Interviewer: An arginine on a strand near the N-terminus marks this site on the RelE/StbE replicon stabilization toxin from Methanosarcinaceae. The binder is a nanobody, with residues numbered sequentially rather than by an antibody scheme.

The target: MKRVSVRLTPEADEVYEYLISKASYSKQEETILNAFHQKVELIKNDVHYGNPIAKRLIPSEYKSKYGVKNLFRVELPSFWRMLYTLTNGNPDVETLVIVLDITDHKKYDKIFGYKK

The starting nanobody: EVQLVESGGGLVQAGGSLRLSCAASGFTSGIKFMDWYRQAPGKQRVVVASILGVVITDYSNSVKGRFTISRDNAKNTVYLQMNSLKPEDTAVYYCAAFNPDNPRKREPDYWGQGTQVTVSS

This is the structural model for those sequences.
């Protein structure tokens, strides 16, 4: 069984650093950060843990910028979500989980272009 | 300039322990994803441990339960604690890092020089 590695895009990393910086004095961000870590562990045990998003609904920016061909969504507290994609790392040893975004509901709607 | 510098390798008897260090410099913001690789004589370089941030870790099956990867953000340093060492762990150990700008890249963007670990029976 292949090893699972988790990576963040620059966009996701920026939010991750924000959550870390706030966690010591914000209960909301602490709760979101802890849930993110817990969900990453669940994904490492089952890479299909997230809810699959239909290929036709994958944002074009993800396709053009990161070559995304599959997309999964995971719920986080306070109506936050994380979005990830699966790909191969080193062919015989590794599956990559690439976290594309960690986002609140408003930014999520913008990413998908949903109507108000 | 980005640099990764390993230290802590050496000669140790089977069953012993070593702690490897990888000091990172030259990044405008710390690199969040780092790996330890090893290359045994005559074999390909393979990943043995990975860390993202502080708490998200992964290990190859051959080292799981014996090796622990950790990170000190204040010092921008990643560690590999190697316990219960076996002769099969003899290798040059490399730390490696990925630039987050291309997260799908198969190979690391930056490599250290490597540090030799030799485990005698």
């Amino acid at each position: 069984m292949k090893r699972v590695s988790v990576r963040l895009t620059p966009e996701a990393d920026e939010v991750y650093e924000y959550l870390i910086s706030k966690a010591s004095y914000s209960k909301q961000e602490e709760t979101i950060l802890n849930a993110f870590h817990q969900k990453v562990e669940l994904i490492k045990n089952d890479v299909h843990y997230g809810n699959p998003i239909a290929k036709r609904l994958i944002p074009s920016e993800y396709k053009s910028k990161y070559g995304v061909k599959n997309l999964f969504r995971v719920e986080l507290p306070s109506f936050w979500r994380m979005l990830y994609t699966l790909t191969n790392g080193n062919p015989d040893v590794e599956t990559l989980v690439i976290v594309l975004d960690i986002t609140d509901h408003k930014k999520y709607d913008k990413i998908f272009g949903y109507k108000k | 300039e980005v640099q990764l510098v390993e230290s802590g390798g050496g000669l140790v008897q089977a069953g012993g322990s070593l702690r490897l260090s990888c000091a990172a410099s030259g990044f405008t913001s710390g690199i969040k994803f780092m790996d330890w690789y090893r290359q045994a004589p005559g074999k390909q370089r393979v990943v043995v441990a990975s860390i993202l941030g502080v708490v998200i870790t992964d290990y190859s099956n051959s080292v799981k339960g014996r090796f622990t990867i950790s990170r000190d953000n204040a010092k921008n340093t990643v560690y590999l604690q190697m316990n219960s060492l076996k002769p099969e762990d003899t290798a040059v150990y490399y730390c490696a890092a990925f630039n987050p700008d291309n997260p799908r890249k198969r190979e690391p963007d930056y490599w250290g020089q490597g540090t030799q670990v030799t485990v005698s029976s």

How is each mutant judged?

Designer: Against the running best. Structures and outcomes alike are computed, with each effect coming from a comparison of predicted interfaces rather than a measurement.

Interviewer: In the binder's CDR3 loop, R106 rests against target G89. Quick sanity check on R106S: gain, loss, or wash?

Designer: A predicted wash, so the start remains the running best. Serine still meets G89, which suggests that this contact needs neither arginine's length nor its charge.

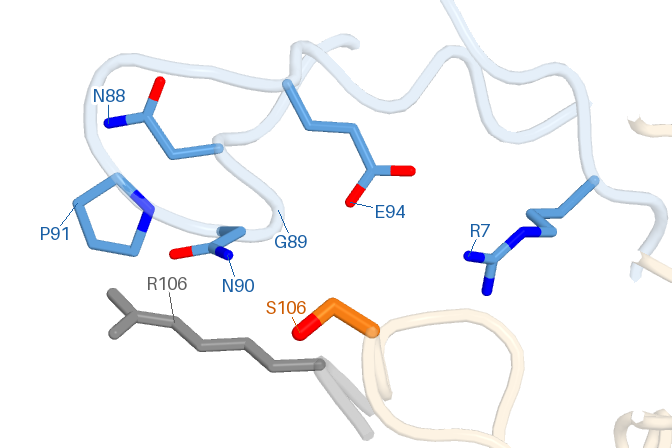
R106S near target N88, G89 and N90, with the old side chain gray, the new one orange and target residues blue. Each close-up shows one of several predicted models, with close polar atoms joined by dashes; the discussion ignores those that don't recur across predictions.

Interviewer: Binder F98, also in CDR3, lies against that arginine, target R7. I'm worried F98D might wreck binding. Should I be?

Designer: Binding is predicted to worsen, yes. The mutant has no reliable placement, so its contacts can't explain why. Aspartate may look like a natural partner for arginine, but it gives up the ring's broad packing surface.

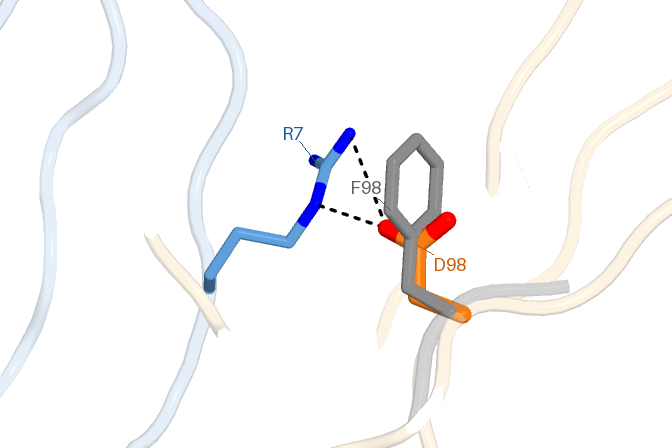
F98D beside target R7.

Interviewer: Characterise the effect of F98V, which replaces the same ring with a small branched side chain.

Designer: Neutral: predicted binding is about the same, and F98 stays. Valine still reaches target R7, so a nonpolar contact seems sufficient even without an aromatic ring.

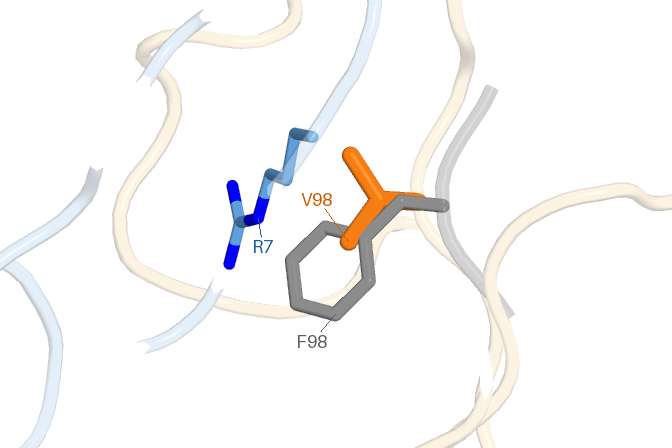
F98V beside target R7.

Interviewer: In CDR3, P100 only grazes target L8, T9 and P10, while binder R106 meets target G89. Does P100I/R106Y do anything to binding at all?

Designer: Yes, it greatly strengthens predicted binding, and this mutant becomes the running best. Isoleucine settles against target T9, P10 and D13, and tyrosine lies along target G89, N90 and P91. Binder K32 also gains a salt bridge to D13. Fuller packing probably helps, though neither substitution can take the credit alone.

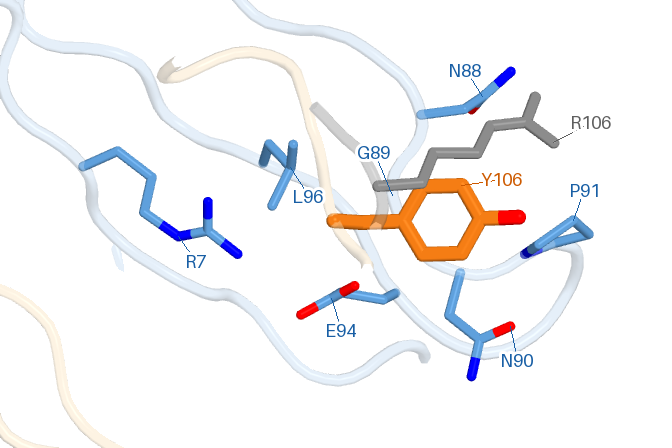
R106Y with target G89, N90 and P91.

Interviewer: Binder D58 in CDR2 now touches target K44, and binder K105 in CDR3 makes a backbone hydrogen bond to target R7. Is D58Y/K105I likely to make the binder stickier?

Designer: No, it's predicted to be far less sticky, and no dependable arrangement emerges. Two charged side chains become more hydrophobic at once, and I can't tell which change does the harm.

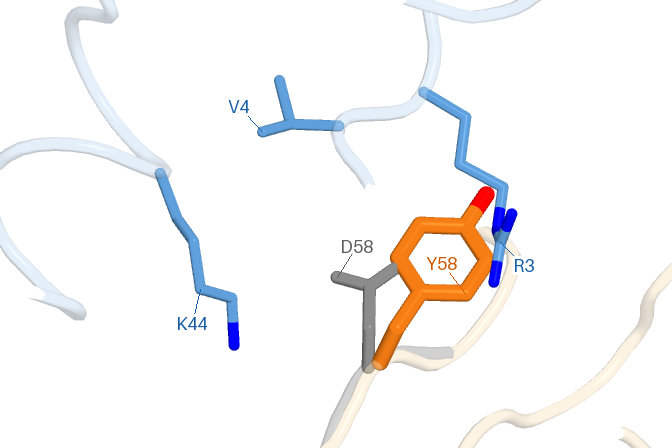
D58Y laid onto the earlier design's pose, near target R3, V4 and K44.

Interviewer: CDR3's R104 lies against target Y66, T87 and I98, hydrogen bonding to T87 and the backbone of Y66 and G67. Binder Y106 covers target G89 through P91. R104F/Y106R: gain, loss, or wash?

Designer: A computed gain, and both substitutions carry forward. Phenylalanine nestles among target Y66, T85, T87 and I98. The restored arginine touches target G89 and hydrogen bonds to the backbone of N88, while binder P103 loses contact with target Y66. The partly nonpolar patch plausibly suits a ring, but the gain belongs to the pair.

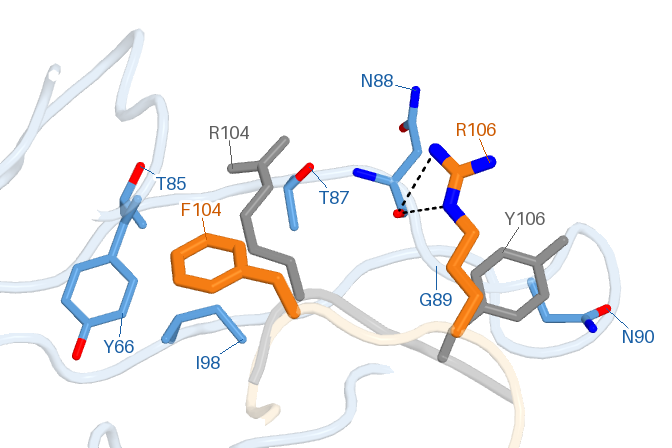
R104F/Y106R with target Y66, T85, T87, N88, G89 and I98.

Interviewer: Binder D58 now forms a salt bridge with target R3. CDR3's P103 touches target T9 and hydrogen bonds through its backbone to target R7. Should I worry about D58W/P103F?

Designer: Yes, binding is predicted to worsen sharply, with no trustworthy pose to inspect. Losing the charge pair could be responsible, as could making room for two bulky rings.

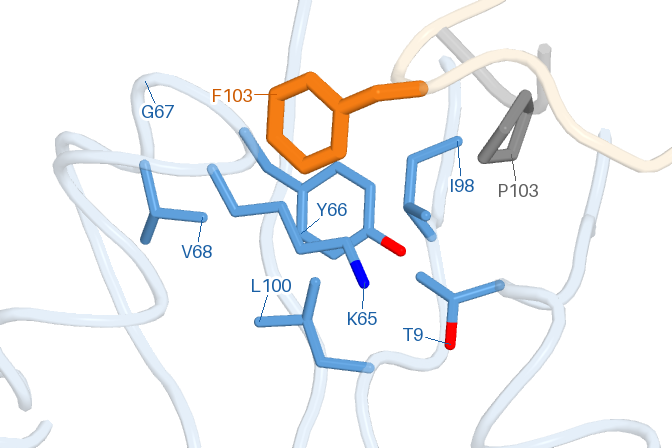
P103F laid onto the earlier design's pose, near target T9, Y66 and I98.

Interviewer: K32 in CDR1 forms salt bridges with target D13 and E17, and binder I100 sits against target T9, P10 and D13. Characterise the effect of K32Y/I100L.

Designer: Very unfavourable: modelled binding suffers badly. Each new side chain touches only D13. Tyrosine has no positive charge for that acidic helix face, and leucine branches differently from isoleucine, so both may contribute.

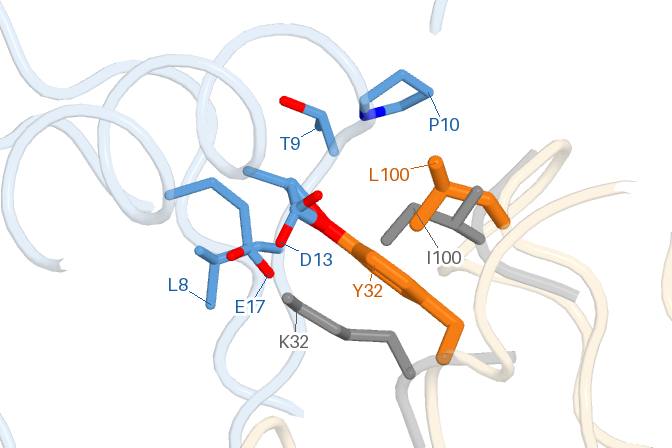
K32Y/I100L with target T9, P10, D13 and E17.

Interviewer: Binder F104 occupies the patch around target Y66 and I98, and binder K105 has its backbone bond to target R7. Does F104R/K105Y do anything to binding?

Designer: Yes, it weakens predicted binding greatly and leaves the binder's placement uncertain. Earlier designs accommodate arginine at 104, which casts some suspicion on the tyrosine, but this mutant doesn't separate them.

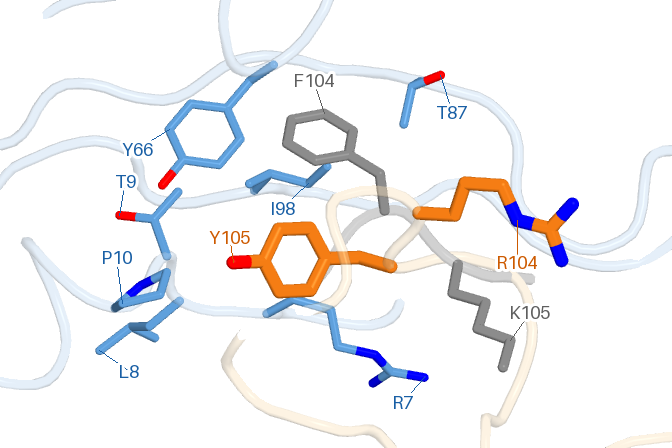
F104R/K105Y with target R7, Y66, T87 and I98.

Interviewer: D58L alone replaces the aspartate paired with target R3. Is that likely to make the binder stickier?

Designer: No, it's expected to be far less sticky. Leucine finds target V4, S5 and K44, but the salt bridge is gone. Since leucine roughly resembles aspartate in shape, the missing charge is the likely cause, and the new packing apparently can't compensate.

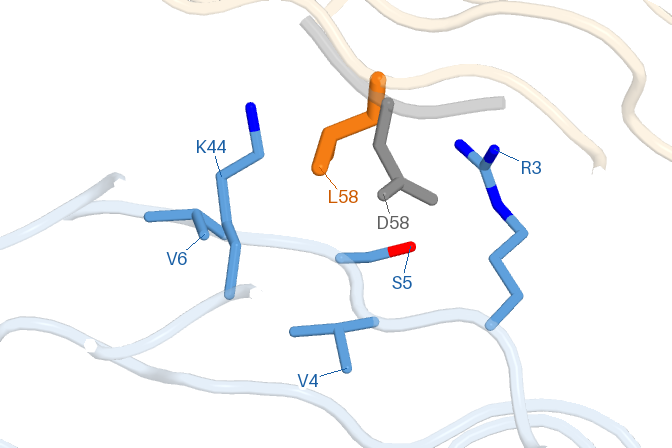
D58L with target R3, V4, S5 and K44.

Interviewer: CDR1's F33 leans on target R7 and L8, and binder I100 on target T9, P10 and D13. Quick check on F33S/I100T: gain, loss, or wash?

Designer: A predicted loss. Serine holds no consistent contact, threonine merely brushes P10, and binder K32 loses its salt bridge to D13. The smaller, polar side chains probably leave this stretch underpacked, though their shares are unclear.

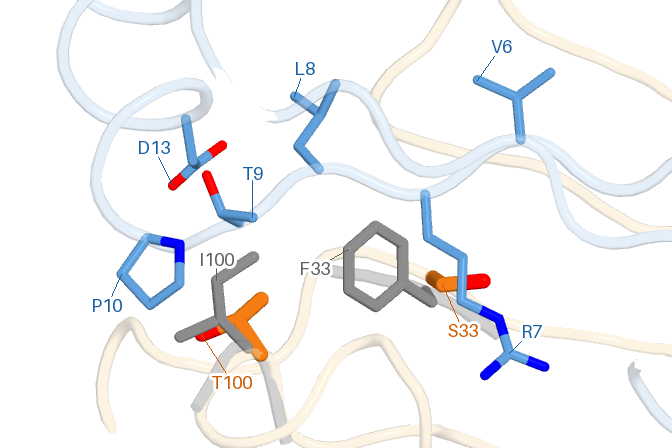
F33S/I100T with target R7, L8, P10 and D13.

Interviewer: F33N also removes the ring from target R7 and L8. I'm worried it might wreck binding. Should I be?

Designer: No, it's predicted to enhance binding, and it joins the running best. Asparagine keeps contact with R7 and adds a hydrogen bond to the backbone of target V6, although binder L52 no longer touches R7. The amide likely satisfies an exposed backbone group on the strand, which phenylalanine's ring cannot do.

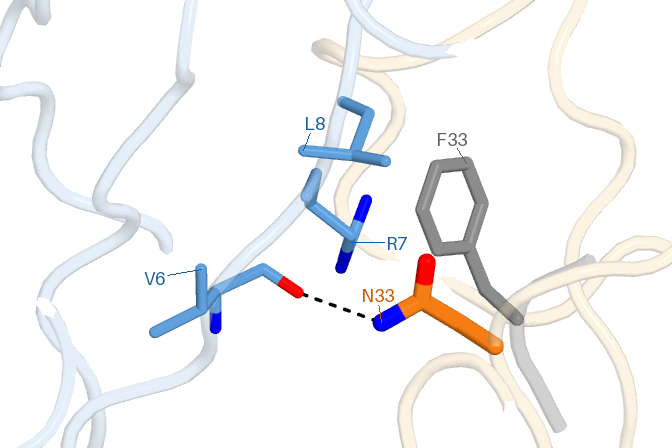
F33N with target V6, R7 and L8.

Interviewer: With N33 in the binder, F98 still rests on target R7. Characterise the effect of F98D in this setting.

Designer: Strongly unfavourable in the prediction. Aspartate hardly reaches R7, and binder N33 loses its contact with that arginine, while binder L52 regains one. Opposite charge seems a poor replacement for packing here.

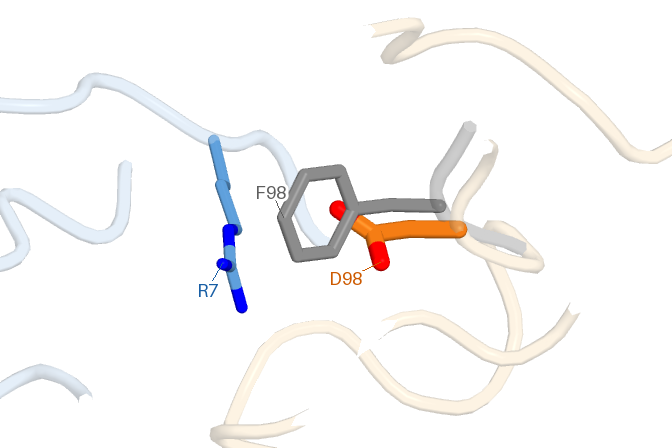
F98D next to target R7.

Interviewer: Binder I100 spans target T9, P10 and D13. Does I100Y do anything at all?

Designer: Yes, it weakens computed binding. Tyrosine keeps P10 and D13 but loses T9. Isoleucine branches close to the backbone, which may fit the start of this helix better than a long, flat ring does.

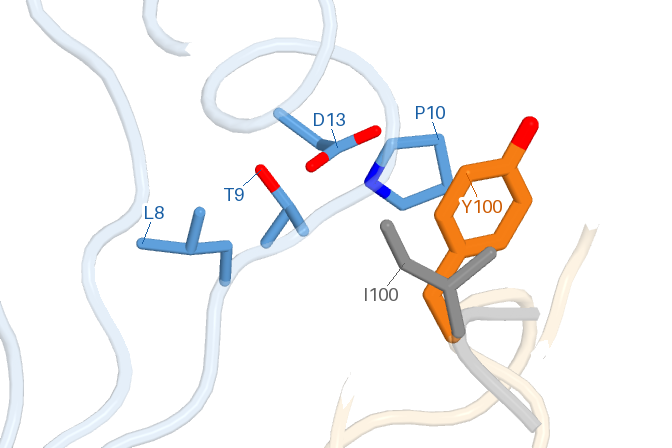
I100Y with target T9, P10 and D13.

Interviewer: S50 in CDR2 hydrogen bonds to target R3. Is S50I/I100S, which also replaces that isoleucine at the helix, likely to be stickier?

Designer: No, far less sticky by prediction. The new isoleucine touches target S5 but has no hydroxyl for R3. The new serine only skims target L8 and P10, while binder P103 picks up L8. Both the lost hydrogen bond and the thinner packing could matter.

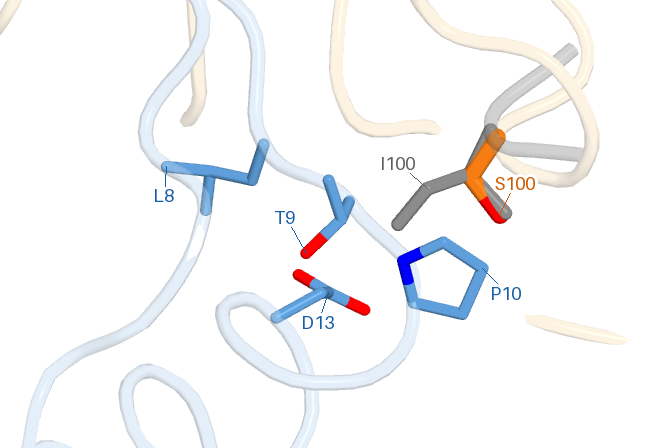
I100S with target L8, T9, P10 and D13.

Interviewer: F98E exchanges the ring on target R7 for an acid longer than aspartate. Gain, loss, or wash?

Designer: A modelled loss. Glutamate makes only glancing contact with R7, and binder N33 slips off it too. Binder I56 gains contact with target V6, and binder D58 a salt bridge to target K44, but apparently neither makes up for poorer packing around the arginine.

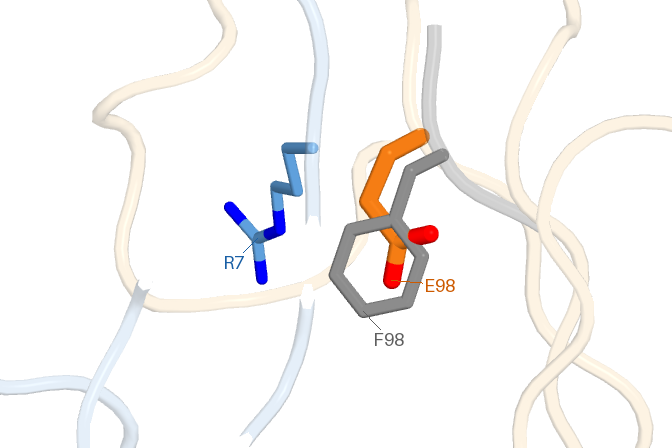
F98E beside target R7.

Interviewer: Binder K32 pairs with target D13 and E17, and binder I100 covers target T9, P10 and D13. Should I worry about K32T/I100W?

Designer: Yes, predicted binding is much worse. Threonine touches D13 but forms neither salt bridge, tryptophan meets P10 and D13 but misses T9, and binder N33 loses target R7. Lost charge and awkward bulk are both plausible causes.

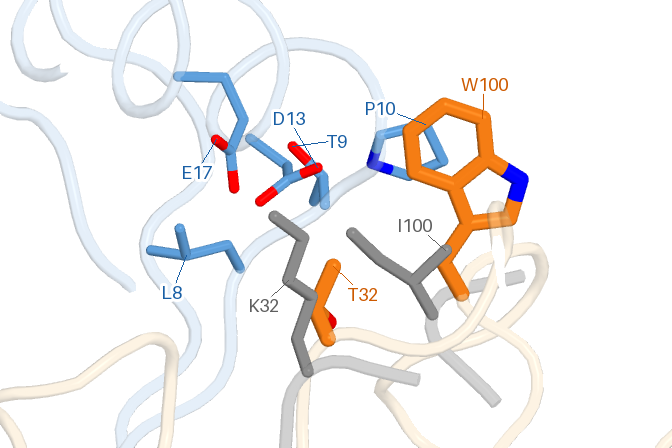
K32T/I100W with target T9, P10, D13 and E17.

Interviewer: Which design ranks highest overall?

Designer: The one carrying F33N/P100I/R104F, with position 106 back at its starting arginine. It ranks far above the start, and its interface is predicted with confidence, though whether it really binds is unknown.

Its sequence: EVQLVESGGGLVQAGGSLRLSCAASGFTSGIKNMDWYRQAPGKQRVVVASILGVVITDYSNSVKGRFTISRDNAKNTVYLQMNSLKPEDTAVYYCAAFNIDNPFKREPDYWGQGTQVTVSS

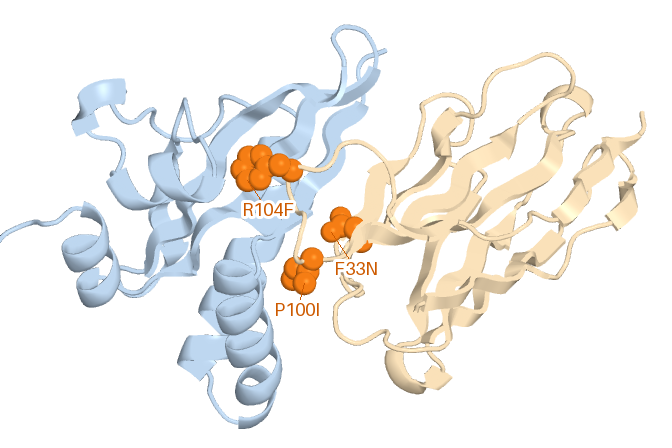
The whole final complex, with the target pale blue, the binder pale orange and the side chains of F33N/P100I/R104F as orange spheres.

Interviewer: So what does this target want from a binder?

Designer: The predictions favour surrounding target R7, with backbone hydrogen bonds from binder P103 and K105 and a nonpolar side chain at 98. Phenylalanine serves there, and valine matches it in the starting design. At binder position 33 they favour asparagine, which touches R7 while bonding to the neighbouring backbone.

On either side, they favour complementary charge: binder D58, supported by the S50 hydroxyl, for target R3, and binder K32 for target D13 and E17. The case for D58 is firmer, because K32 only changes alongside position 100.

For packing, they favour isoleucine at binder position 100, against target T9, P10 and D13. Phenylalanine at 104 suits the patch around target Y66 and I98, at least when paired with binder R106. Binder L52, V55 and I56 add nonpolar contacts on the target's early strand and the helix bearing H37, though no mutant probes them.

They disfavour acids at binder position 98, hydrophobic replacements at 58 and tyrosine at 100. Other replacements of I100, and changes to K32, S50, P103 or K105, rank lower too, but appear only in pairs, so those warnings are less specific.